# A minibinder against 7-cyano-7-deazaguanine reductase

The target is NADPH-dependent 7-cyano-7-deazaguanine reductase from Acidithiobacillus ferrooxidans.

Target sequence: MPSQPSRELERFSNPHPERDYVVHMDLPEFTCLCPLTGQPDFAHFMLDFIPDQHNVELKSLKLYLWSFRDEGAFHEAMTNRIADDLIGLINPRYLRLLGRWYVRGGITTDVLIEHRQPGWQNPDILGQLPTVRWAQHQPGH

Starting binder, 86 residues: GMSEKAREARLREVKDLMQDTFAFIMKSIIYKDIRGAEEGYAALDELIVEFDELAGNMEKDEKNFRRGLEEHLARSKGKFARLKAQ

Modelled complex:
Amino acid sequence: MPSQPSRELERFSNPHPERDYVVHMDLPEFTCLCPLTGQPDFAHFMLDFIPDQHNVELKSLKLYLWSFRDEGAFHEAMTNRIADDLIGLINPRYLRLLGRWYVRGGITTDVLIEHRQPGWQNPDILGQLPTVRWAQHQPGH
Amino acid sequence: GMSEKAREARLREVKDLMQDTFAFIMKSIIYKDIRGAEEGYAALDELIVEFDELAGNMEKDEKNFRRGLEEHLARSKGKFARLKAQ
Repeated sequence: MPSQPSRELERFSNPHPERDYVVHMDLPEFTCLCPLTGQPDFAHFMLDFIPDQHNVELKSLKLYLWSFRDEGAFHEAMTNRIADDLIGLINPRYLRLLGRWYVRGGITTDVLIEHRQPGWQNPDILGQLPTVRWAQHQPGH
Repeated sequence: GMSEKAREARLREVKDLMQDTFAFIMKSIIYKDIRGAEEGYAALDELIVEFDELAGNMEKDEKNFRRGLEEHLARSKGKFARLKAQ
């Protein structure tokens, strides 16, 4: 067993705090449990942030996300918790987290969270972020 | 045979493996890794056989887990079929 889950997020110094740049992370392996039924839930997370003083360390983020596999949580609660933990860790200038939860019981849920430091503005770089598209429900999904 | 305590411990481990394996299948489909998805489905099929043997007359929680996983599995196969047709 090469790795184990851990709730310990780690950060490292932003090498270029003098400019705004976007870090995009595609996180397609998220899983946890329904808090009411114990049924497995699965999500594709898409994370975009503009660091201020710190970045999140990638291996710790992977293990952190994996650590929720046995936890029961509502889709909205889990997505908000992950966003809050990241914001608390790195205090980014901007963060956008989209949680795309796979259908269960005929319902799909997408949760979008956006955070900005007070007073920070950069409309040019925000215009470069991918357009958020809600999941389309199709038969057999 | 296996003791009740050992069976319960293995069942918990199998459930964890089923959950991780399905997450891997979905990642493979998202990244269009057909071989990865096929390997994941094969691995999950084996885990499901073991789960069904270990669970026997399932308690409510195991029935819920098994039904929920089956729903995800069935829906993923439709998505995977469309991927392979591209």

The binder lays two helices across the target's strands and loops. Helix 1 runs from target W66, R69 and D70, past T31, E29 and F42, to D26 and H44. Helix 3 passes over target T37, P40, Y102 and V103 toward the target's C-terminal tail.

All structures and changes in binding here are computed, not measured. Each mutant is made from the current lead, the best design so far, and compared with it.

## Helix 3, from target P40 to the tail

Problem: Does K79W make this a weaker binder?

Solution: No, it is predicted to make a stronger one. Binder K79, on helix 3, only grazes target H141, whereas tryptophan rests against P139. Binder M26 and I30 also gain contacts with the tail, suggesting that a small nonpolar cluster forms around the proline. K79W is carried forward.

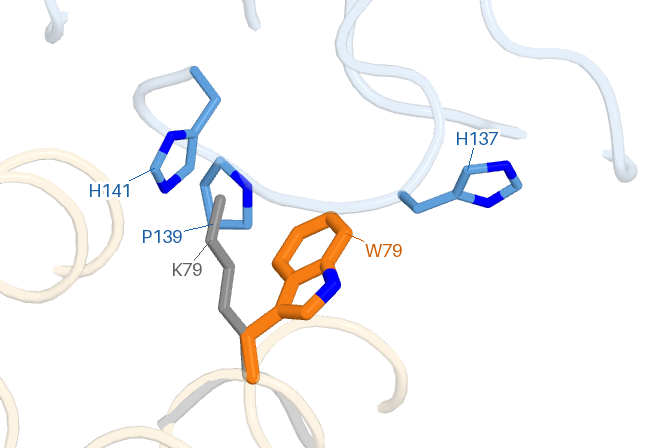
K79W beside target H137, P139 and H141, with the old side chain gray, the new one orange and target residues blue. These views use one predicted model apiece and draw its polar contacts as dashes; the description keeps to bonds found in a majority of the models.

Problem: Would F24Y/F65Q hurt how the binder sticks?

Solution: Yes, it is predicted to hurt badly. In the lead, F65 on helix 3 lies against target L33 and P40, while F24 on helix 1 hardly reaches target E29. The mutant cannot be placed reliably. Putting a polar amide on that nonpolar patch is a plausible cause, though neither mutation is tested alone.

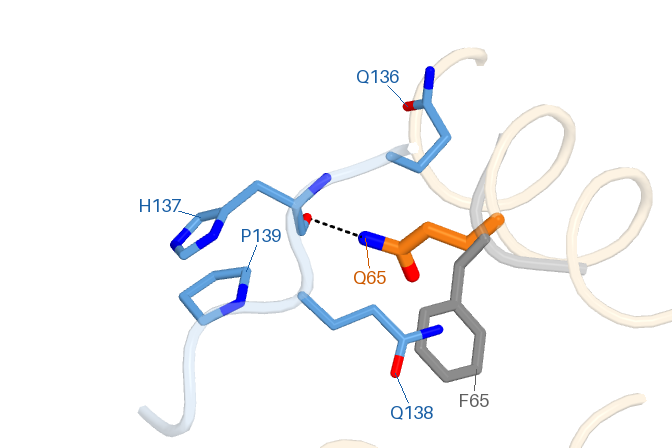
F65Q, with the lead overlaid on the mutant's pose and target Q136, H137, Q138 and P139 drawn.

Problem: How does W79R/A85N change affinity?

Solution: It is predicted to leave affinity about the same. Binder R79 meets target G140 instead of P139, and binder M26 and I30 lose their tail contacts. Position 85, at the end of helix 3, has no lasting contact either way. The cluster around target P139 therefore seems dispensable. The lead keeps W79.

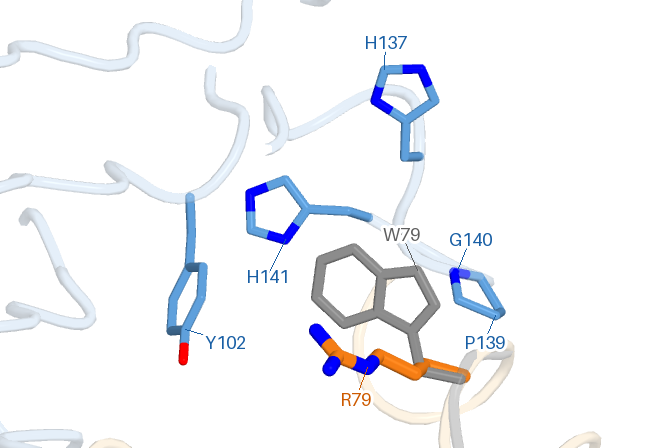
W79R with target Y102, H137, P139, G140 and H141.

Problem: Would R75Y/W79R bind better or worse than the current lead?

Solution: Worse, by prediction. Binder Y75 adds target Y102 to the V103 contact that arginine makes, and R79 trades target P139 for a hydrogen bond to the H141 backbone. Other contacts shift, and binder D20 loses its hydrogen bond to target W66. Since the previous mutant tolerates W79R, suspicion falls on the bulky tyrosine or on the pairing.

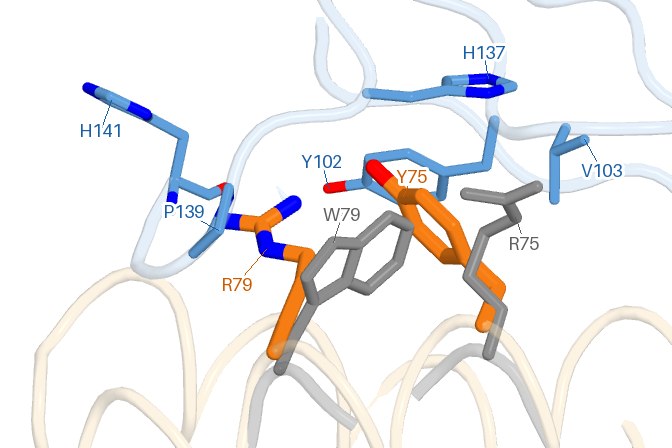
R75Y/W79R with target Y102, V103, H137, P139 and H141.

## Across the target's strands

Problem: Does D20M/G68T make this a better binder?

Solution: No, it is modelled as a worse one. On helix 1, D20 hydrogen-bonds to target W66 and forms a salt bridge with R69, while methionine merely leans on W66. On helix 3, T68 hydrogen-bonds to target Q39 and touches P40 and R104, where glycine makes little contact. The lost polar pairing may outweigh these gains, or threonine may crowd the interface.

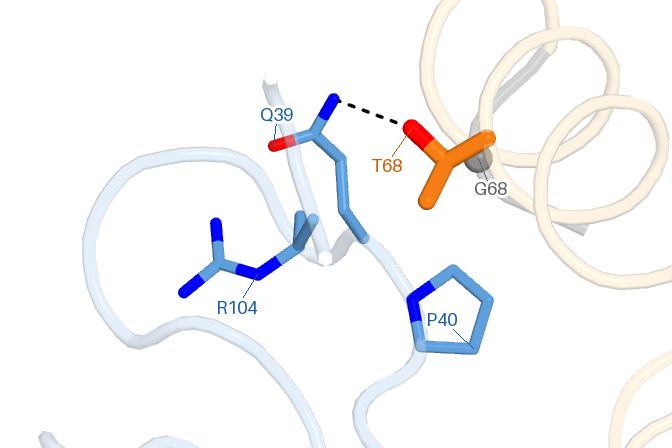
G68T with target Q39, P40 and R104.

Problem: Briefly, what does A23M/R82S do to binding?

Solution: It impairs predicted binding. A23 on helix 1 fits against target E29 and F42, and methionine reaches F30 and T31 as well. However, binder D16 loses its salt bridge to target R69, and binder Q19 its bond to the target C32 backbone. S82 gives up only a faint touch on target H137, so the larger residue at 23 may be displacing its neighbours.

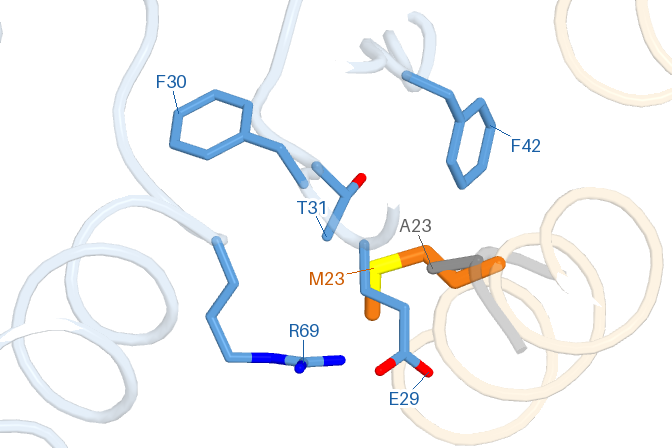
A23M with target E29, F30, T31, F42 and R69.

Problem: Does I30Y/F65P weaken binding?

Solution: Yes, predicted binding is far weaker, and no dependable pose emerges. In the lead, I30 sits against target H44, P139 and G140, and F65 covers target L33 and P40. Proline removes the aromatic ring and can distort helix 3, while tyrosine may not fit at 30. Either could contribute.

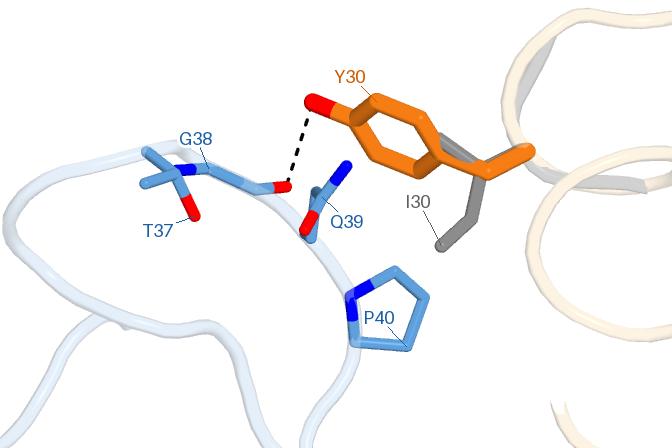
I30Y, with the lead overlaid on the mutant's pose and target T37, G38, Q39 and P40 drawn.

## The two ends of the interface

Problem: Would D16H/R75N hurt the binder's hold on the target?

Solution: No, it is expected to help. D16 on helix 1 pairs with target R69 but sits close to the negative D70. Histidine hydrogen-bonds to both, plausibly relieving repulsion. Binder N75 touches target V103 just as arginine does. Their separate shares are unknown, and both mutations join the lead.

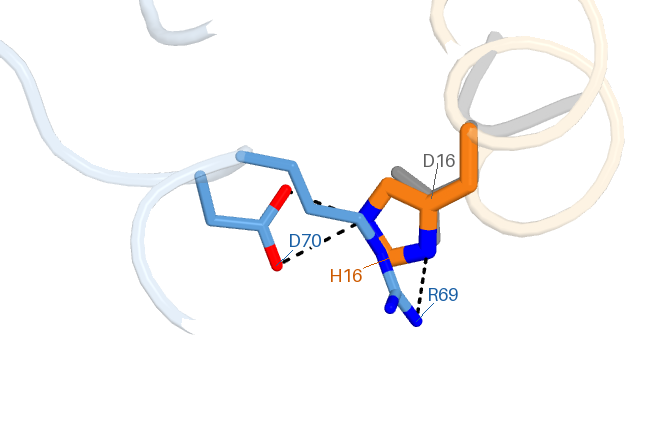
D16H with target R69 and D70.

Problem: How does K15R change affinity?

Solution: Computed affinity stays about the same. Neither side chain at this helix 1 position holds a contact with the target, and the charge is conserved. Binder H72 and R82 pick up target R104 and Q138, respectively, without evident benefit. K15 stays.

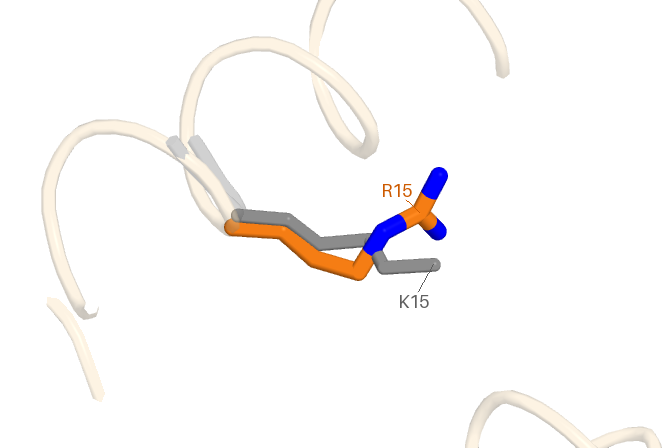
K15R, with no target residue near enough to draw.

Problem: Would W79R/R82E bind better or worse than the current lead?

Solution: Neither; the prediction is about the same. Binder W79 lies against target H137 and P139 and bonds to the H137 backbone, whereas arginine only brushes Y102. Binder E82 hydrogen-bonds to target H141, where R82 only skims the tail. Gain may offset loss, or these tail contacts may count for little. The lead is unchanged.

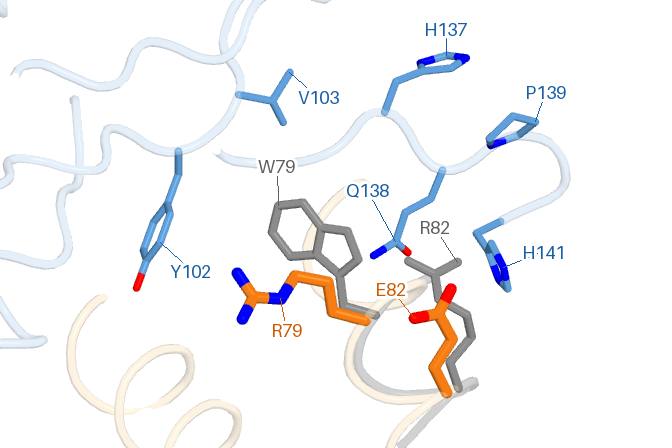
W79R/R82E with target Y102, V103, H137, Q138, P139 and H141.

Problem: Does H16L/D61K make this a better binder?

Solution: Yes, slightly, in the prediction. Binder L16 rests against target R69 and D70 without histidine's hydrogen bonds, so those bonds appear unnecessary. K61 on helix 3 just reaches target T37, where aspartate has no stable contact, and binder Q19 regains its bond to the target C32 backbone. The small gain cannot be assigned to either mutation, and both are carried forward.

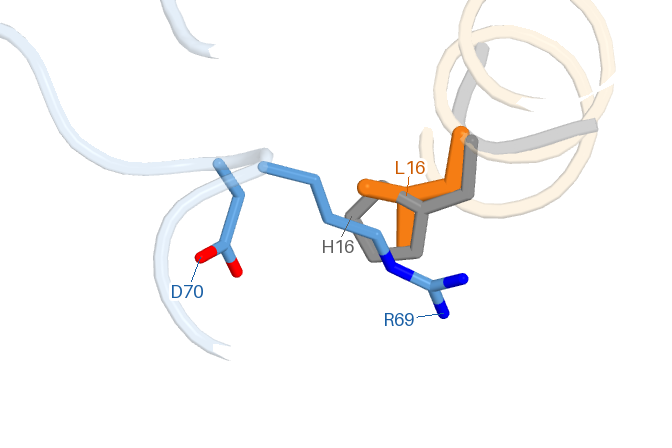
H16L with target R69 and D70.

Problem: In short, what does L16E/Q19M do to binding?

Solution: It is predicted to impair it. Unlike leucine, binder E16 forms a salt bridge with target R69, but it returns a negative charge beside D70. Binder M19 touches target T31, C32, L33 and P40, yet cannot replace glutamine's hydrogen bonds to T31 and the backbones of C32 and R69. Repulsion and lost bonds are both plausible costs.

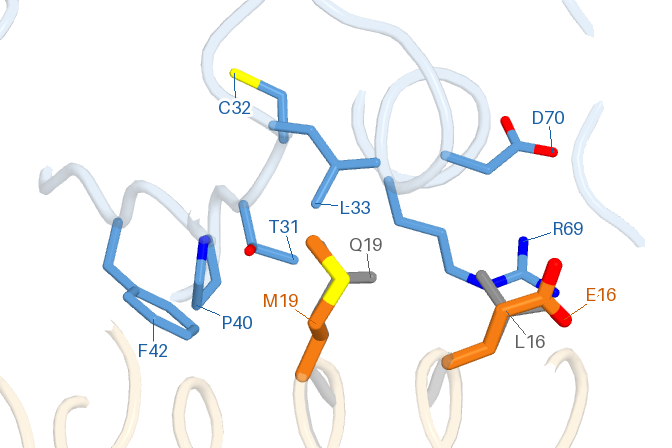
L16E/Q19M with target T31, C32, L33, P40, F42, R69 and D70.

## Around target Q39, P40, Y102 and V103

Problem: Does M26L/R67Y make this a weaker binder?

Solution: No, modelled binding is essentially unchanged. On helix 1, L26 keeps methionine's contact with target Y102 and exchanges P139 for F42, so either nonpolar side chain seems to serve. Position 67 on helix 3 only grazes target Q39 with either residue. Neither mutation is kept.

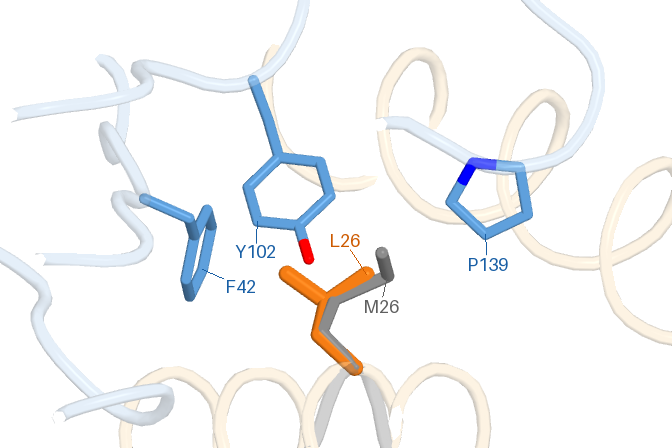
M26L with target F42, Y102 and P139.

Problem: Would R67Y alone hurt how the binder sticks?

Solution: No real effect is predicted. Tyrosine, like arginine, scarcely meets target Q39, as suits a position at the rim. This also suggests that M26L is close to neutral in the previous mutant. R67 stays.

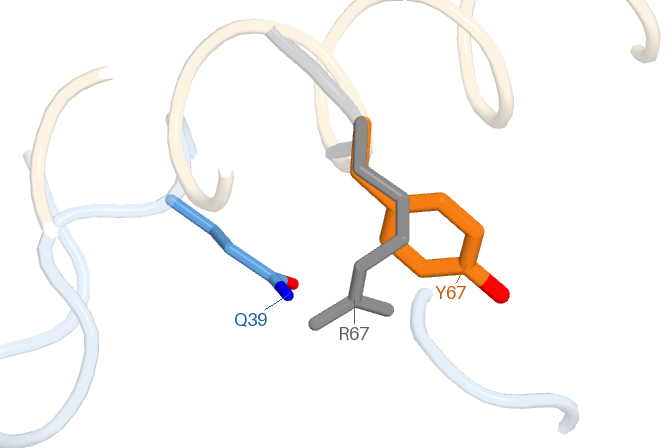
R67Y with target Q39.

Problem: How does N75Q change affinity?

Solution: It is expected to leave affinity much as it is. Glutamine carries the same amide one carbon farther from helix 3, and both side chains rest on target V103. Binder W79 shifts from target V103 to Y102 at no apparent cost. The lead keeps N75.

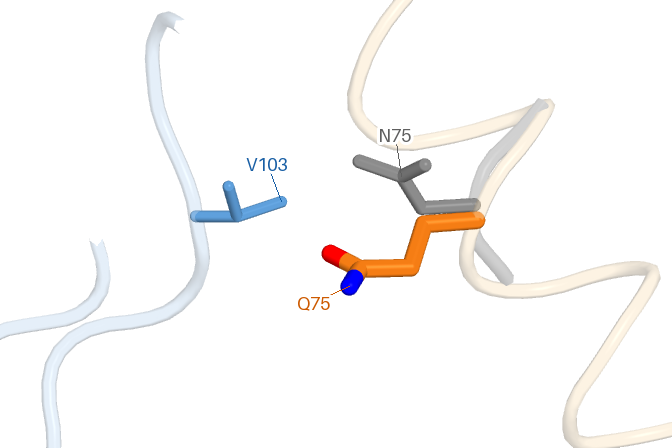
N75Q with target V103.

Problem: Would F65Y bind better or worse than the current lead?

Solution: About the same, as computed. Binder Y65 keeps phenylalanine's contact with target P40 but loses L33, and several other contacts rearrange. Both mutants that remove the aromatic ring fare far worse, so a ring over target P40 may be what matters, although each of those carries a second mutation. F65 stays.

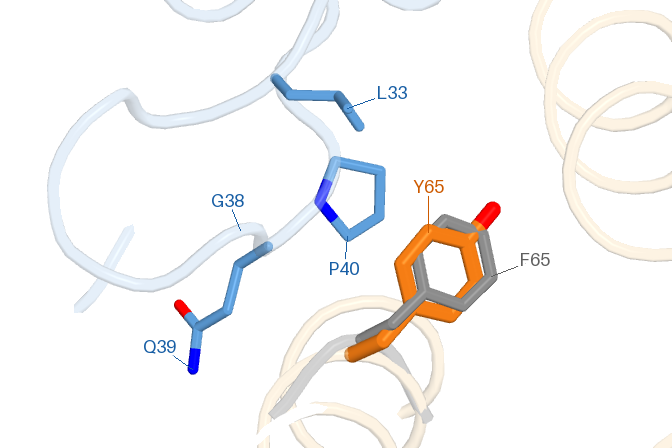
F65Y with target L33, G38, Q39 and P40.

## The whole interface

The best design overall is D16L/D61K/R75N/K79W, which is predicted to bind far better than the start, with a confidently modelled interface.

Final binder: GMSEKAREARLREVKLLMQDTFAFIMKSIIYKDIRGAEEGYAALDELIVEFDELAGNMEKKEKNFRRGLEEHLANSKGWFARLKAQ

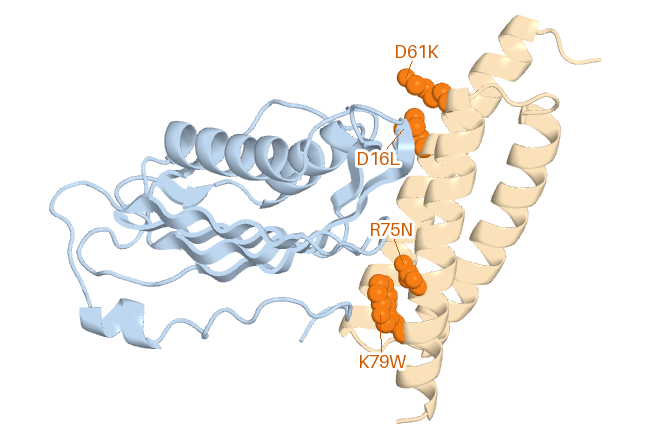
The final complex, with the target pale blue, the binder pale orange and the side chains that differ from the start as orange spheres.

On helix 1, the predictions favor an uncharged residue at 16, such as leucine or histidine, facing target R69 and D70. They also favor keeping the hydrogen-bonding Q19, the acidic D20 beside target W66 and R69, and a small residue at 23. Binder F22, M26 and I30 supply nonpolar contact across target F42, Y102 and H44, with leucine acceptable at 26. Binder K27 and Y31 pair with target E29 and D26, though neither is varied.

On helix 3, the predictions favor an aromatic ring at 65 over target P40 and accept either amide at 75 against target V103. Binder H72, also never varied, bonds to the target P40 backbone. At 79, tryptophan improves on lysine, although arginine holds level in two double mutants. Binder positions 15 and 67 tolerate the substitutions tried.

The predictions argue against an acid at 16, methionine in place of the polar residues at 19 and 20, extra bulk at 23 or 68, tyrosine at 75, and loss of the ring at 65. Each warning is inferred from paired mutations. Several of those side chains touch more of the target while predicted binding falls, so added contact is a poor guide when it comes at the expense of existing hydrogen bonds.